# Designing a minibinder for a DUF6547 family protein

The surface covered here is mostly helical, with loops along one edge. It mixes greasy and aromatic patches with many acidic side chains and a few basic ones. The target is a bacterial DUF6547 family protein, and the binder is a 63-residue minibinder with three helices.

All structures and binding outcomes below are computed, not measured, so whether any of these designs really binds is unknown.

Target sequence: MKNLDQYKMFIDDLVKLRPCVLSAWVQKDGWPKLPQDEQINQFLDVLTSEQKMVLSQMLQQARDGGIHDTLVYLNERITLDDLRIVVQGSELPVEPFDTELHYDWVCRTEGDEWPDNK

Starting binder sequence: MKKSLIEIIKLSEIVLFMPKELREKFNKEDKELKKKYKNASREEKRKKKVELLKEFIKKNYGV

Predicted structure:
Amino acid sequence: MKNLDQYKMFIDDLVKLRPCVLSAWVQKDGWPKLPQDEQINQFLDVLTSEQKMVLSQMLQQARDGGIHDTLVYLNERITLDDLRIVVQGSELPVEPFDTELHYDWVCRTEGDEWPDNK
Amino acid sequence: MKKSLIEIIKLSEIVLFMPKELREKFNKEDKELKKKYKNASREEKRKKKVELLKEFIKKNYGV
């Protein structure tokens, strides 16, 4: 159905939102060389490559937490407070797979197929 | 933002970082909770969601 495809796109677009700029900065040249970032860059300068990899993973987890928590908020407001997302004049389906927004998003980040796989 | 919604968000983030098997188990328990409290008020539904999250996290992570 057209509305179901919009739901899938909504979730999958947010999977594409995951890549973390700060994780890339840790792995490359750090923060911009500005006075306000001097402490961050001094900290990064004393880390090993292995420690930078762990830090990058932690930053990615924090970003994923932010996306996830936003979807938890939206799902609660949609299901309990009648918030609706409208795309091109049509309402995004509410829990079309009997699962919450954040649950579907996590499944898709992990490579799971949609339940109605066509 | 209501305090119970903030609590649901924080507790759900802990479940996010559990192994996939546990997240799937929580989803099944959450579906059963939603069926049991289908006709409850918004406030009661949120209260029961918080209770479920706390119990699940304590049982599986000990926090």

In the starting model, binder helix 1 lies along the target's Gln61, His68, Asp69, Val72 and Tyr73. Helix 2 faces the target's Tyr103, Val106, Glu110 and Asp112, and reaches the loop residues Glu95 and Glu100. Helix 3 sits near the target's Glu76, Leu80 and Asp81. Each mutant is compared with the template, meaning the best design so far.

## 1. Position 30

Problem: The binder's Asp30, on helix 2, sits close to the target's Glu100, another negative charge. What does asparagine in place of Asp30 do?

Solution: Predicted affinity is higher, and the mutant becomes the template. Asn30 forms a hydrogen bond with Glu100, where the aspartate had only a like charge nearby. Relief of that repulsion is a likely reason. The binder's Lys49 also gains a modelled salt bridge with the target's Glu76.

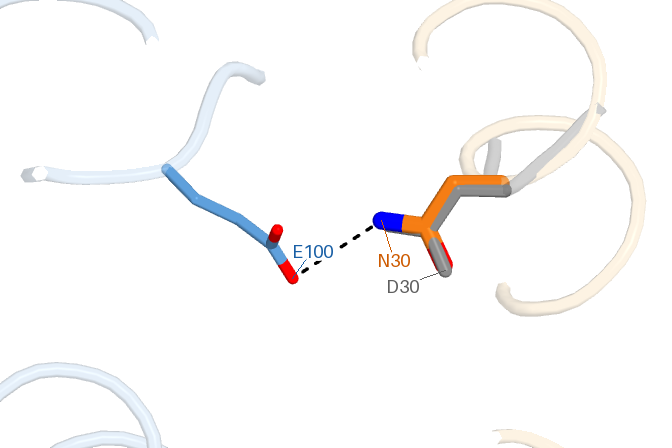
Asparagine in place of Asp30, with the old side chain gray, the new one orange and the target's Glu100 blue. Each close-up shows one of several predicted models, with close polar atoms joined by dashes; the text follows the consensus of the predictions, so the two can differ.

## 2. Positions 27, 42 and 58

Problem: Can three residues change at once: serine in place of Asn27 (helix 2), lysine in place of Arg42 and glutamate in place of Lys58 (both helix 3)?

Solution: Predicted affinity is about the same, so the template stays as it was. Ser27 still rests against the target's Tyr103. Lys42 keeps both the contact with Leu80 and the salt bridge with Asp81, probably because it carries the same positive charge as arginine. Position 58 has no steady target contact with either residue.

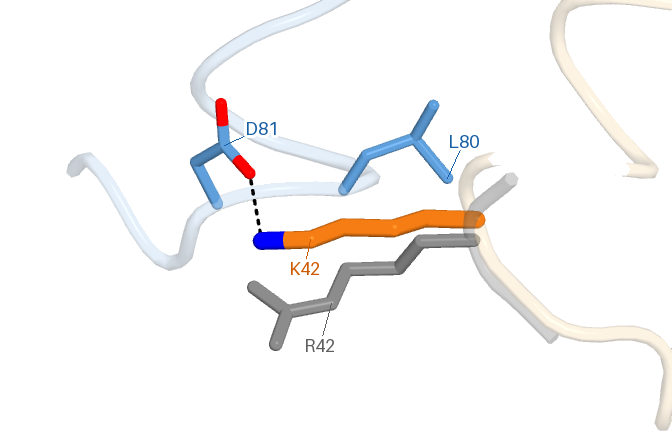
Lysine in place of Arg42, near the target's Leu80 and Asp81.

## 3. Positions 20 and 45

Problem: The binder's Lys20, at the start of helix 2, forms a salt bridge with the target's Asp112, while Lys45 on helix 3 only grazes Leu80. What follows from glutamate in place of Lys20 and glutamine in place of Lys45?

Solution: This mutant underperforms the template in silico and is dropped. Glu20 now puts a negative charge near the target's Glu110 and Asp112, and the salt bridge is gone. That charge reversal is the likelier cause, since Gln45 makes the same marginal contact as before, but the two mutations were not separated.

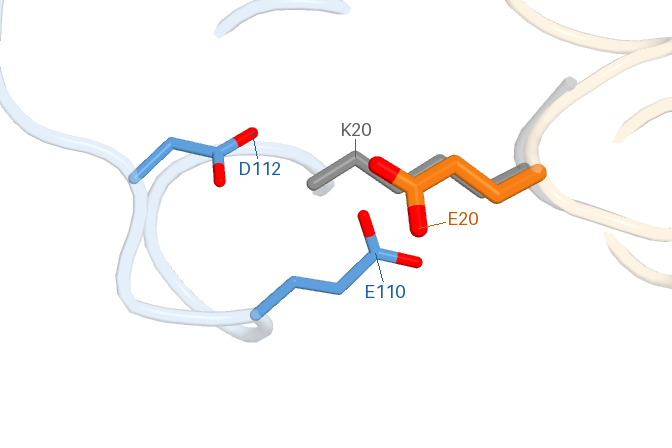
Glutamate in place of Lys20, near the target's Glu110 and Asp112.

## 4. Positions 2 and 6

Problem: Neither Lys2, in the binder's first loop, nor Ile6, on helix 1, has a steady target contact. Do glutamate in place of Lys2 and leucine in place of Ile6 matter?

Solution: The double mutant outperforms the template in silico, and both mutations are carried forward. The contacts don't explain it: neither new residue touches the target steadily in this model, and the one change elsewhere puts the binder's Arg46 near the target's Arg77, a like charge. Which mutation helps is unresolved.

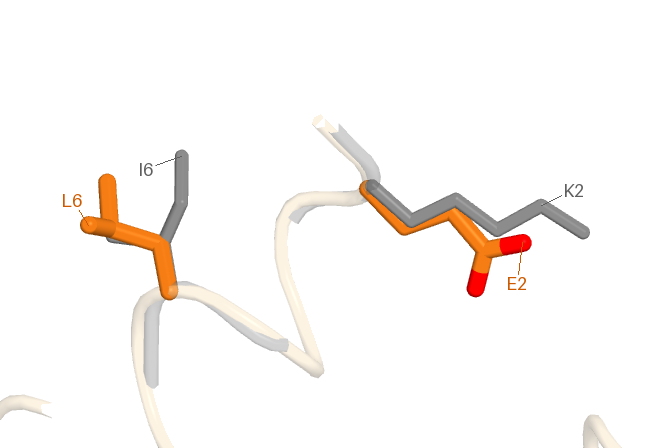
Glutamate in place of Lys2 and leucine in place of Ile6, with no target residue close enough to be drawn.

## 5. Position 27

Problem: How does serine in place of Asn27 fare alone, in the new template?

Solution: There is no clear change in predicted affinity, and Asn27 stays for now. Serine is smaller than asparagine, yet it keeps the contact with the target's Tyr103. This spot seems to tolerate either small polar side chain.

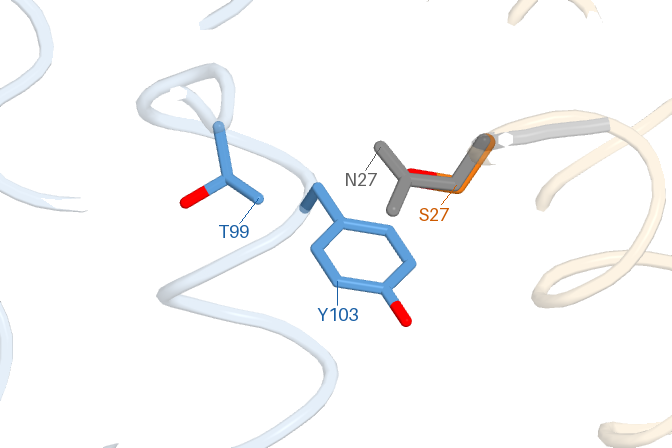
Serine in place of Asn27, near the target's Thr99 and Tyr103.

## 6. Positions 13, 20 and 46

Problem: The binder's Glu13 sits on helix 1 beside the target's Asp69, a like charge. Lys20 pairs with Asp112, and Arg46, on helix 3, pairs with Glu76 and Asp81. What do phenylalanine in place of Glu13, glutamine in place of Lys20 and asparagine in place of Arg46 do together?

Solution: Predicted affinity is far lower, and the template is kept. Phe13 rests on the target's Gly65 and Asp69, and Gln20 retains a hydrogen bond to Asp112. Asn46, however, loses both salt bridges and only brushes Glu76 and Leu80. Losing two positive charges against an acidic surface probably hurts, though no single mutation can be blamed.

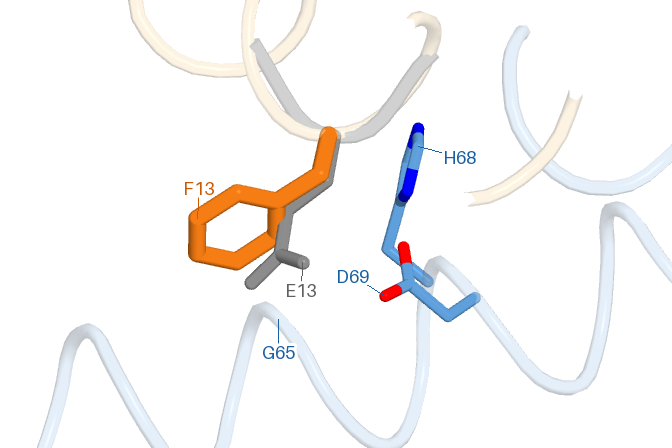
Phenylalanine in place of Glu13, near the target's Gly65, His68 and Asp69.

## 7. Positions 27, 42 and 61

Problem: Serine in place of Asn27 and lysine in place of Arg42 return, now with alanine in place of Tyr61, a residue in the binder's final loop with no steady target contact. Does this set change anything?

Solution: Predicted affinity is higher, and all three mutations enter the template. Ser27 still meets the target's Tyr103, and Lys42 still holds Leu80 and Asp81. Because the first two mutations made little difference in earlier mutants, alanine at 61 may matter most, but it was never tested alone and the contacts offer no reason.

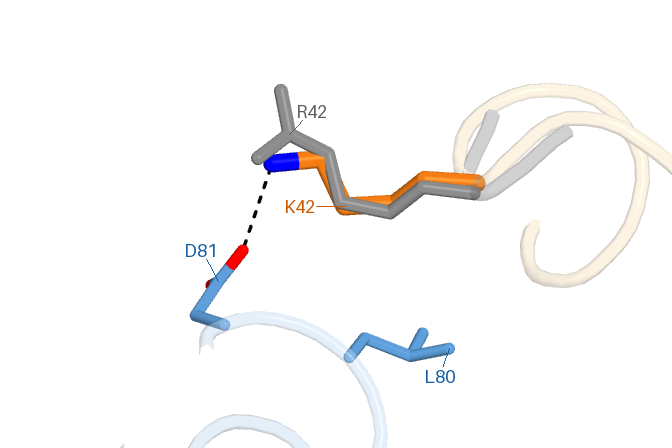
Lysine in place of Arg42 in the updated template, near the target's Leu80 and Asp81.

## 8. Positions 8 and 23

Problem: Ile8 on helix 1 lightly touches the target's Val72 and Glu76. Arg23 on helix 2 lies against Val106 and pairs with Glu110. What happens with valine in place of Ile8 and lysine in place of Arg23?

Solution: The mutant performs on a par with the template, which is retained. Lys23 preserves both the contact with Val106 and the salt bridge with Glu110, as its matching charge would suggest. Val8 sits against Glu76. Some contacts of Leu16 and Arg46 disappear from the model, without a visible penalty.

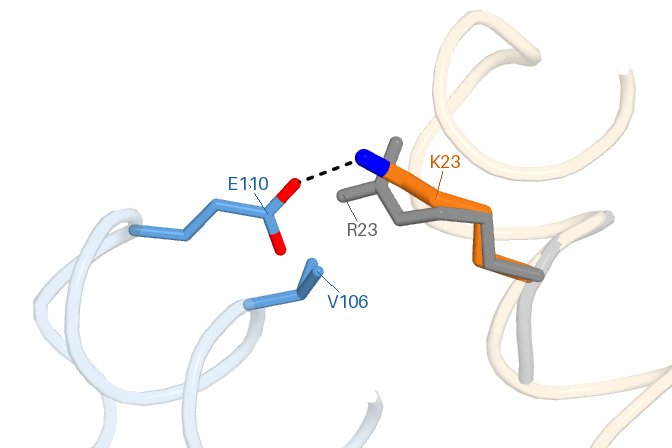
Lysine in place of Arg23, near the target's Val106 and Glu110.

## 9. Positions 13, 16 and 46

Problem: Would lysine in place of Glu13, glutamine in place of Leu16 and methionine in place of Arg46 suit the site? Leu16, on helix 1, nestles against the target's His68 and Val106.

Solution: Predicted affinity is lower, and none of the three is kept. Lys13 gains a salt bridge with the target's Asp69, and Gln16 adds a hydrogen bond to His68. Met46 keeps Leu80 but cannot replace arginine's salt bridges with Glu76 and Asp81. That lost charge may outweigh the gains, but the mutations are not separated.

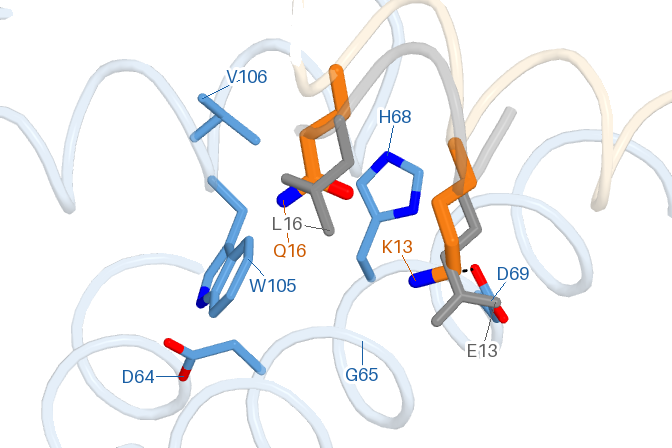
Lysine in place of Glu13 and glutamine in place of Leu16, near target residues including His68, Asp69 and Val106.

## 10. Positions 5 and 17

Problem: On helix 1, the binder's Leu5 contacts the target's Tyr73 and Glu76, and Phe17 contacts Gln61. How do methionine in place of Leu5 and glutamate in place of Phe17 compare?

Solution: The pair underperforms the template in silico and is discarded. Met5 keeps its neighbors and adds Arg77, while Glu17 swaps a greasy contact for a hydrogen bond to Gln61. Contacts alone don't account for the drop, and either mutation could be responsible.

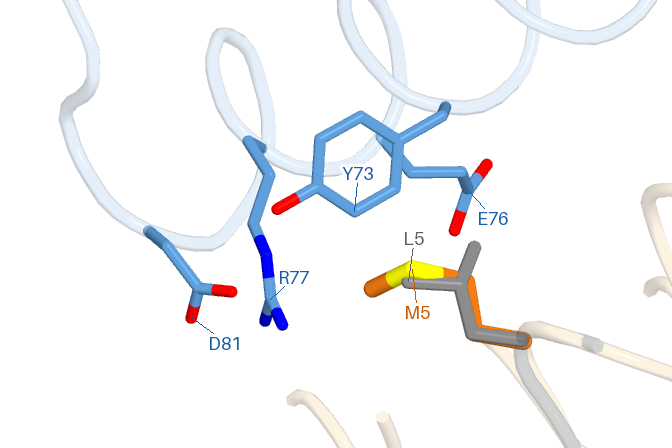
Methionine in place of Leu5, near the target's Tyr73, Glu76, Arg77 and Asp81.

## 11. Position 17

Problem: What if Phe17 is changed alone, with histidine in its place?

Solution: Predicted affinity holds steady, and Phe17 remains in the template. His17 touches the target's Gln61 only lightly. Phenylalanine's fuller contact therefore seems to contribute little by itself, perhaps because Gln61 is polar.

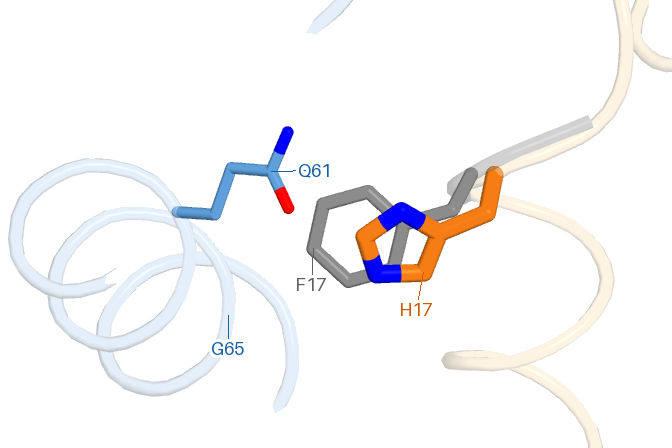
Histidine in place of Phe17, near the target's Gln61 and Gly65.

## 12. Positions 13 and 16

Problem: Does arginine in place of Glu13, paired with valine in place of Leu16, improve helix 1?

Solution: Predicted affinity falls, so the template is unchanged. Arg13 forms a salt bridge with the target's Asp69, and Val16 still meets His68 and Val106. Phe17 loses its contact with Gln61, but the previous mutant suggests that costs little. Valine is smaller than leucine and may fill the space less well, though arginine could equally be the problem.

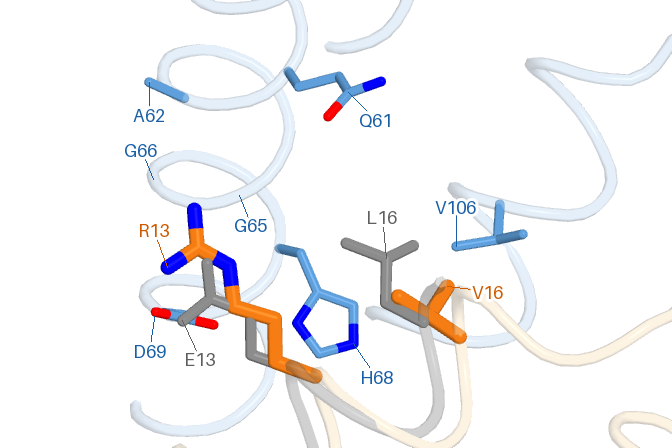
Arginine in place of Glu13 and valine in place of Leu16, near target residues including Gly65, His68, Asp69 and Val106.

## 13. Positions 5 and 27

Problem: Can the site take phenylalanine in place of Leu5 together with aspartate in place of Ser27?

Solution: The mutant ranks below the template in silico and goes no further. Phe5 reaches the target's Tyr73, Glu76 and Arg77, and Asp27 still meets Tyr103. Elsewhere, Glu2 loses a salt bridge with Arg77 and Lys49 loses one with Glu76. An added negative charge on a largely acidic surface may also count against it, but the causes can't be separated.

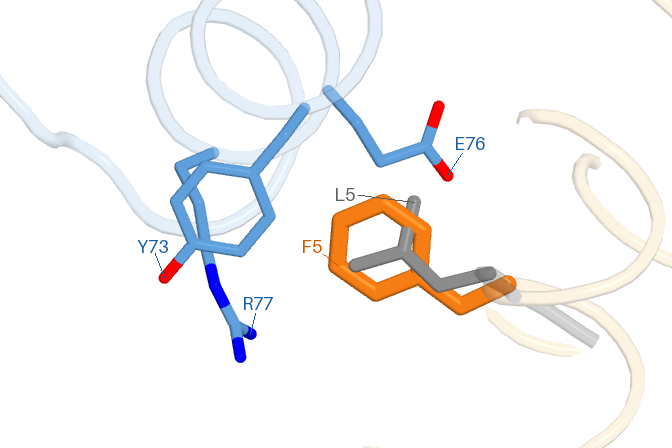
Phenylalanine in place of Leu5, near the target's Tyr73, Glu76 and Arg77.

## 14. Positions 9 and 20

Problem: The binder's Ile9 is in the middle of the helix 1 contact, against the target's Asp69, Val72 and Tyr73. What do tryptophan in place of Ile9 and glutamate in place of Lys20 do?

Solution: Predicted affinity is far lower, and the template stands. The model no longer places the binder reliably, so there are no new contacts to interpret. Tryptophan's bulk and the reversed charge near Asp112 are both plausible causes.

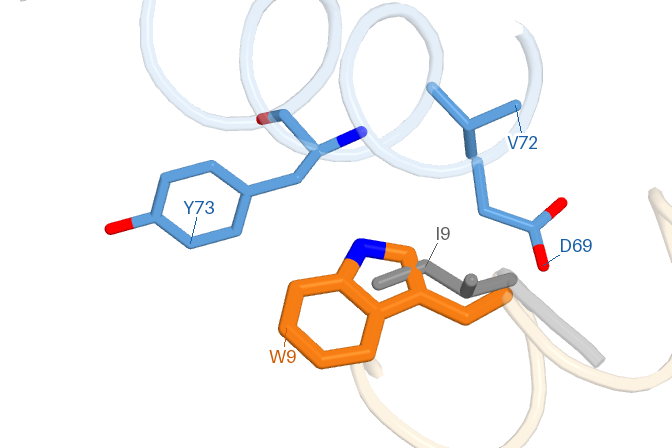
Tryptophan in place of Ile9, near the target's Asp69, Val72 and Tyr73.

## 15. Positions 2 and 13

Problem: In the current template, Glu2 pairs with the target's Arg77, although Asp81 is also close. Is lysine better in place of both Glu2 and Glu13?

Solution: Predicted affinity is lower, and both glutamates stay. Lys13 gains a salt bridge with the target's Asp69, but Lys2 has no steady contact. Losing the opposite-charge pairing with Arg77 is one likely cost. The separate effect of Lys13 remains unknown.

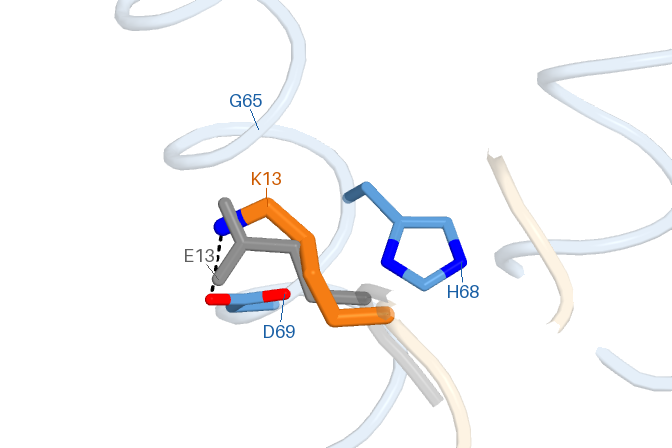
Lysine in place of Glu13, near the target's Gly65, His68 and Asp69.

## 16. Positions 5, 13 and 24

Problem: Glu24 on helix 2 faces the target's Asp112, a like charge. What results from lysine in place of Leu5, leucine in place of Glu13 and aspartate in place of Glu24?

Solution: This mutant falls far short of the template in silico and is rejected. Lys5 gives up the contacts with the target's Tyr73 and Glu76 for a salt bridge with Asp81, and it lies near Arg77, a like charge. Leu13 meets Gly65 and Asp69, and Asp24 hydrogen-bonds to Tyr103. Putting a charge where a greasy side chain met Tyr73 may be costly, but three mutations are mixed here.

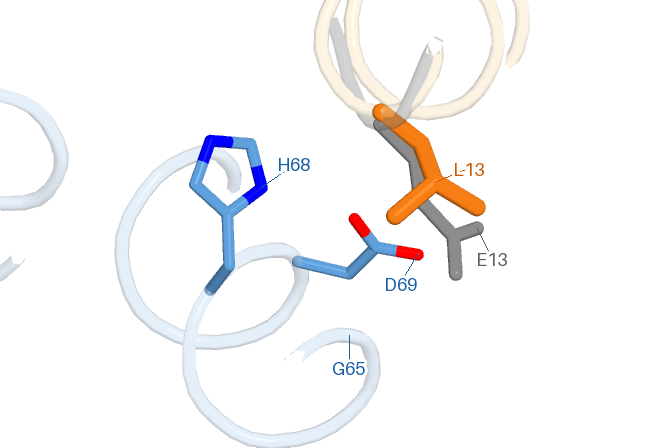
Leucine in place of Glu13, near the target's Gly65, His68 and Asp69.

## 17. Position 23

Problem: Does Arg23 need its charge, or will methionine in its place do?

Solution: Predicted affinity is lower, and Arg23 remains. Met23 rests against the target's Tyr103 and Val106 but loses the salt bridge with Glu110. Lys20 picks up a salt bridge with Glu110, apparently without making up the difference. As a single mutation, this points to the value of a positive charge at 23.

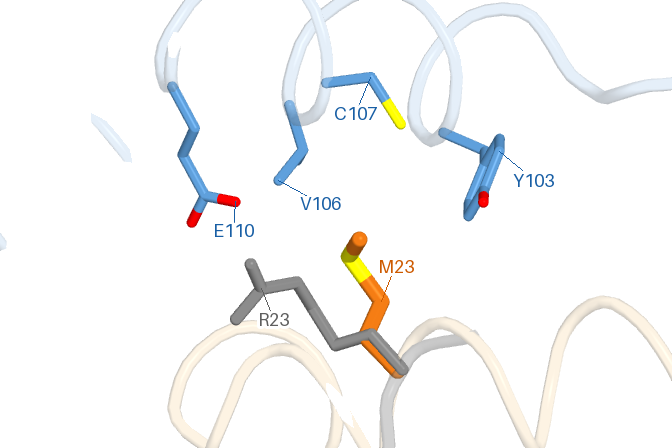
Methionine in place of Arg23, near the target's Tyr103, Val106, Cys107 and Glu110.

## 18. Positions 12 and 13

Problem: Ser12 on helix 1 touches the target's Val72. How do aspartate in place of Ser12 and tyrosine in place of Glu13 behave?

Solution: Predicted affinity is far lower, and neither mutation is adopted. Asp12 gains a hydrogen bond to the target's His102 but lies near Glu100, a like charge. Tyr13 sits against Gly65. The repulsion at 12 may contribute, but the share due to each mutation is unknown.

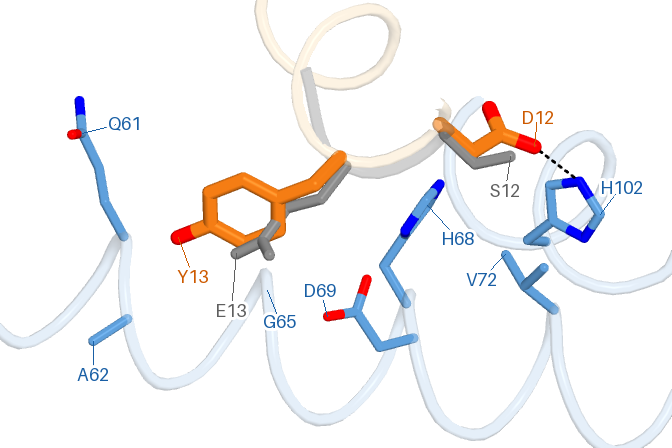
Aspartate in place of Ser12 and tyrosine in place of Glu13, near target residues including Gly65, Val72 and His102.

## The resulting design

The best design is the template set at mutant 7. Relative to the start it carries Glu2, Leu6, Ser27, Asn30, Lys42 and Ala61, and its predicted affinity is far higher.

Final binder sequence: MEKSLLEIIKLSEIVLFMPKELREKFSKENKELKKKYKNASKEEKRKKKVELLKEFIKKNAGV

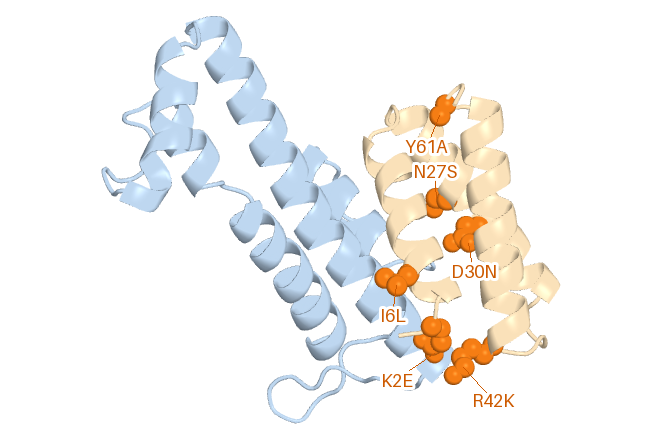
The whole final complex, with the target pale blue, the binder pale orange and the side chains that differ from the start as orange spheres.

## What this target wants from a binder

The predictions favor a greasy strip on helix 1, flanked by positive charges on helices 2 and 3. Leu5, Ile9 and Leu16 supply the strip, facing the target's Tyr73, Val72 and Val106. Every mutant that altered one of them did worse, though always alongside another mutation. Position 17 is more forgiving: histidine is tolerated there.

Positive charge suits the target's acidic residues. At 23, arginine or lysine serves and methionine does not. Lysine at 42 does the work of arginine. Lys20 and Arg46 also look worth keeping, with the caveat that their replacements were tested only in combinations.

Near the target's Glu100, a neutral asparagine at 30 is favored over aspartate. Small polar residues suit position 27. Glutamate at 2 can pair with the target's Arg77.

Position 13 is a caution. Glutamate sits near the target's Asp69, yet every mutant replacing it did worse, even when a new salt bridge formed. None tested it alone, so keeping it is prudent rather than explained.

The main things to avoid are added negative charge facing the target's acidic residues and the loss of positive charges that already have partners. Gains at positions without steady contacts, such as 6 and 61, are a reminder that a contact list doesn't capture everything the predictions respond to.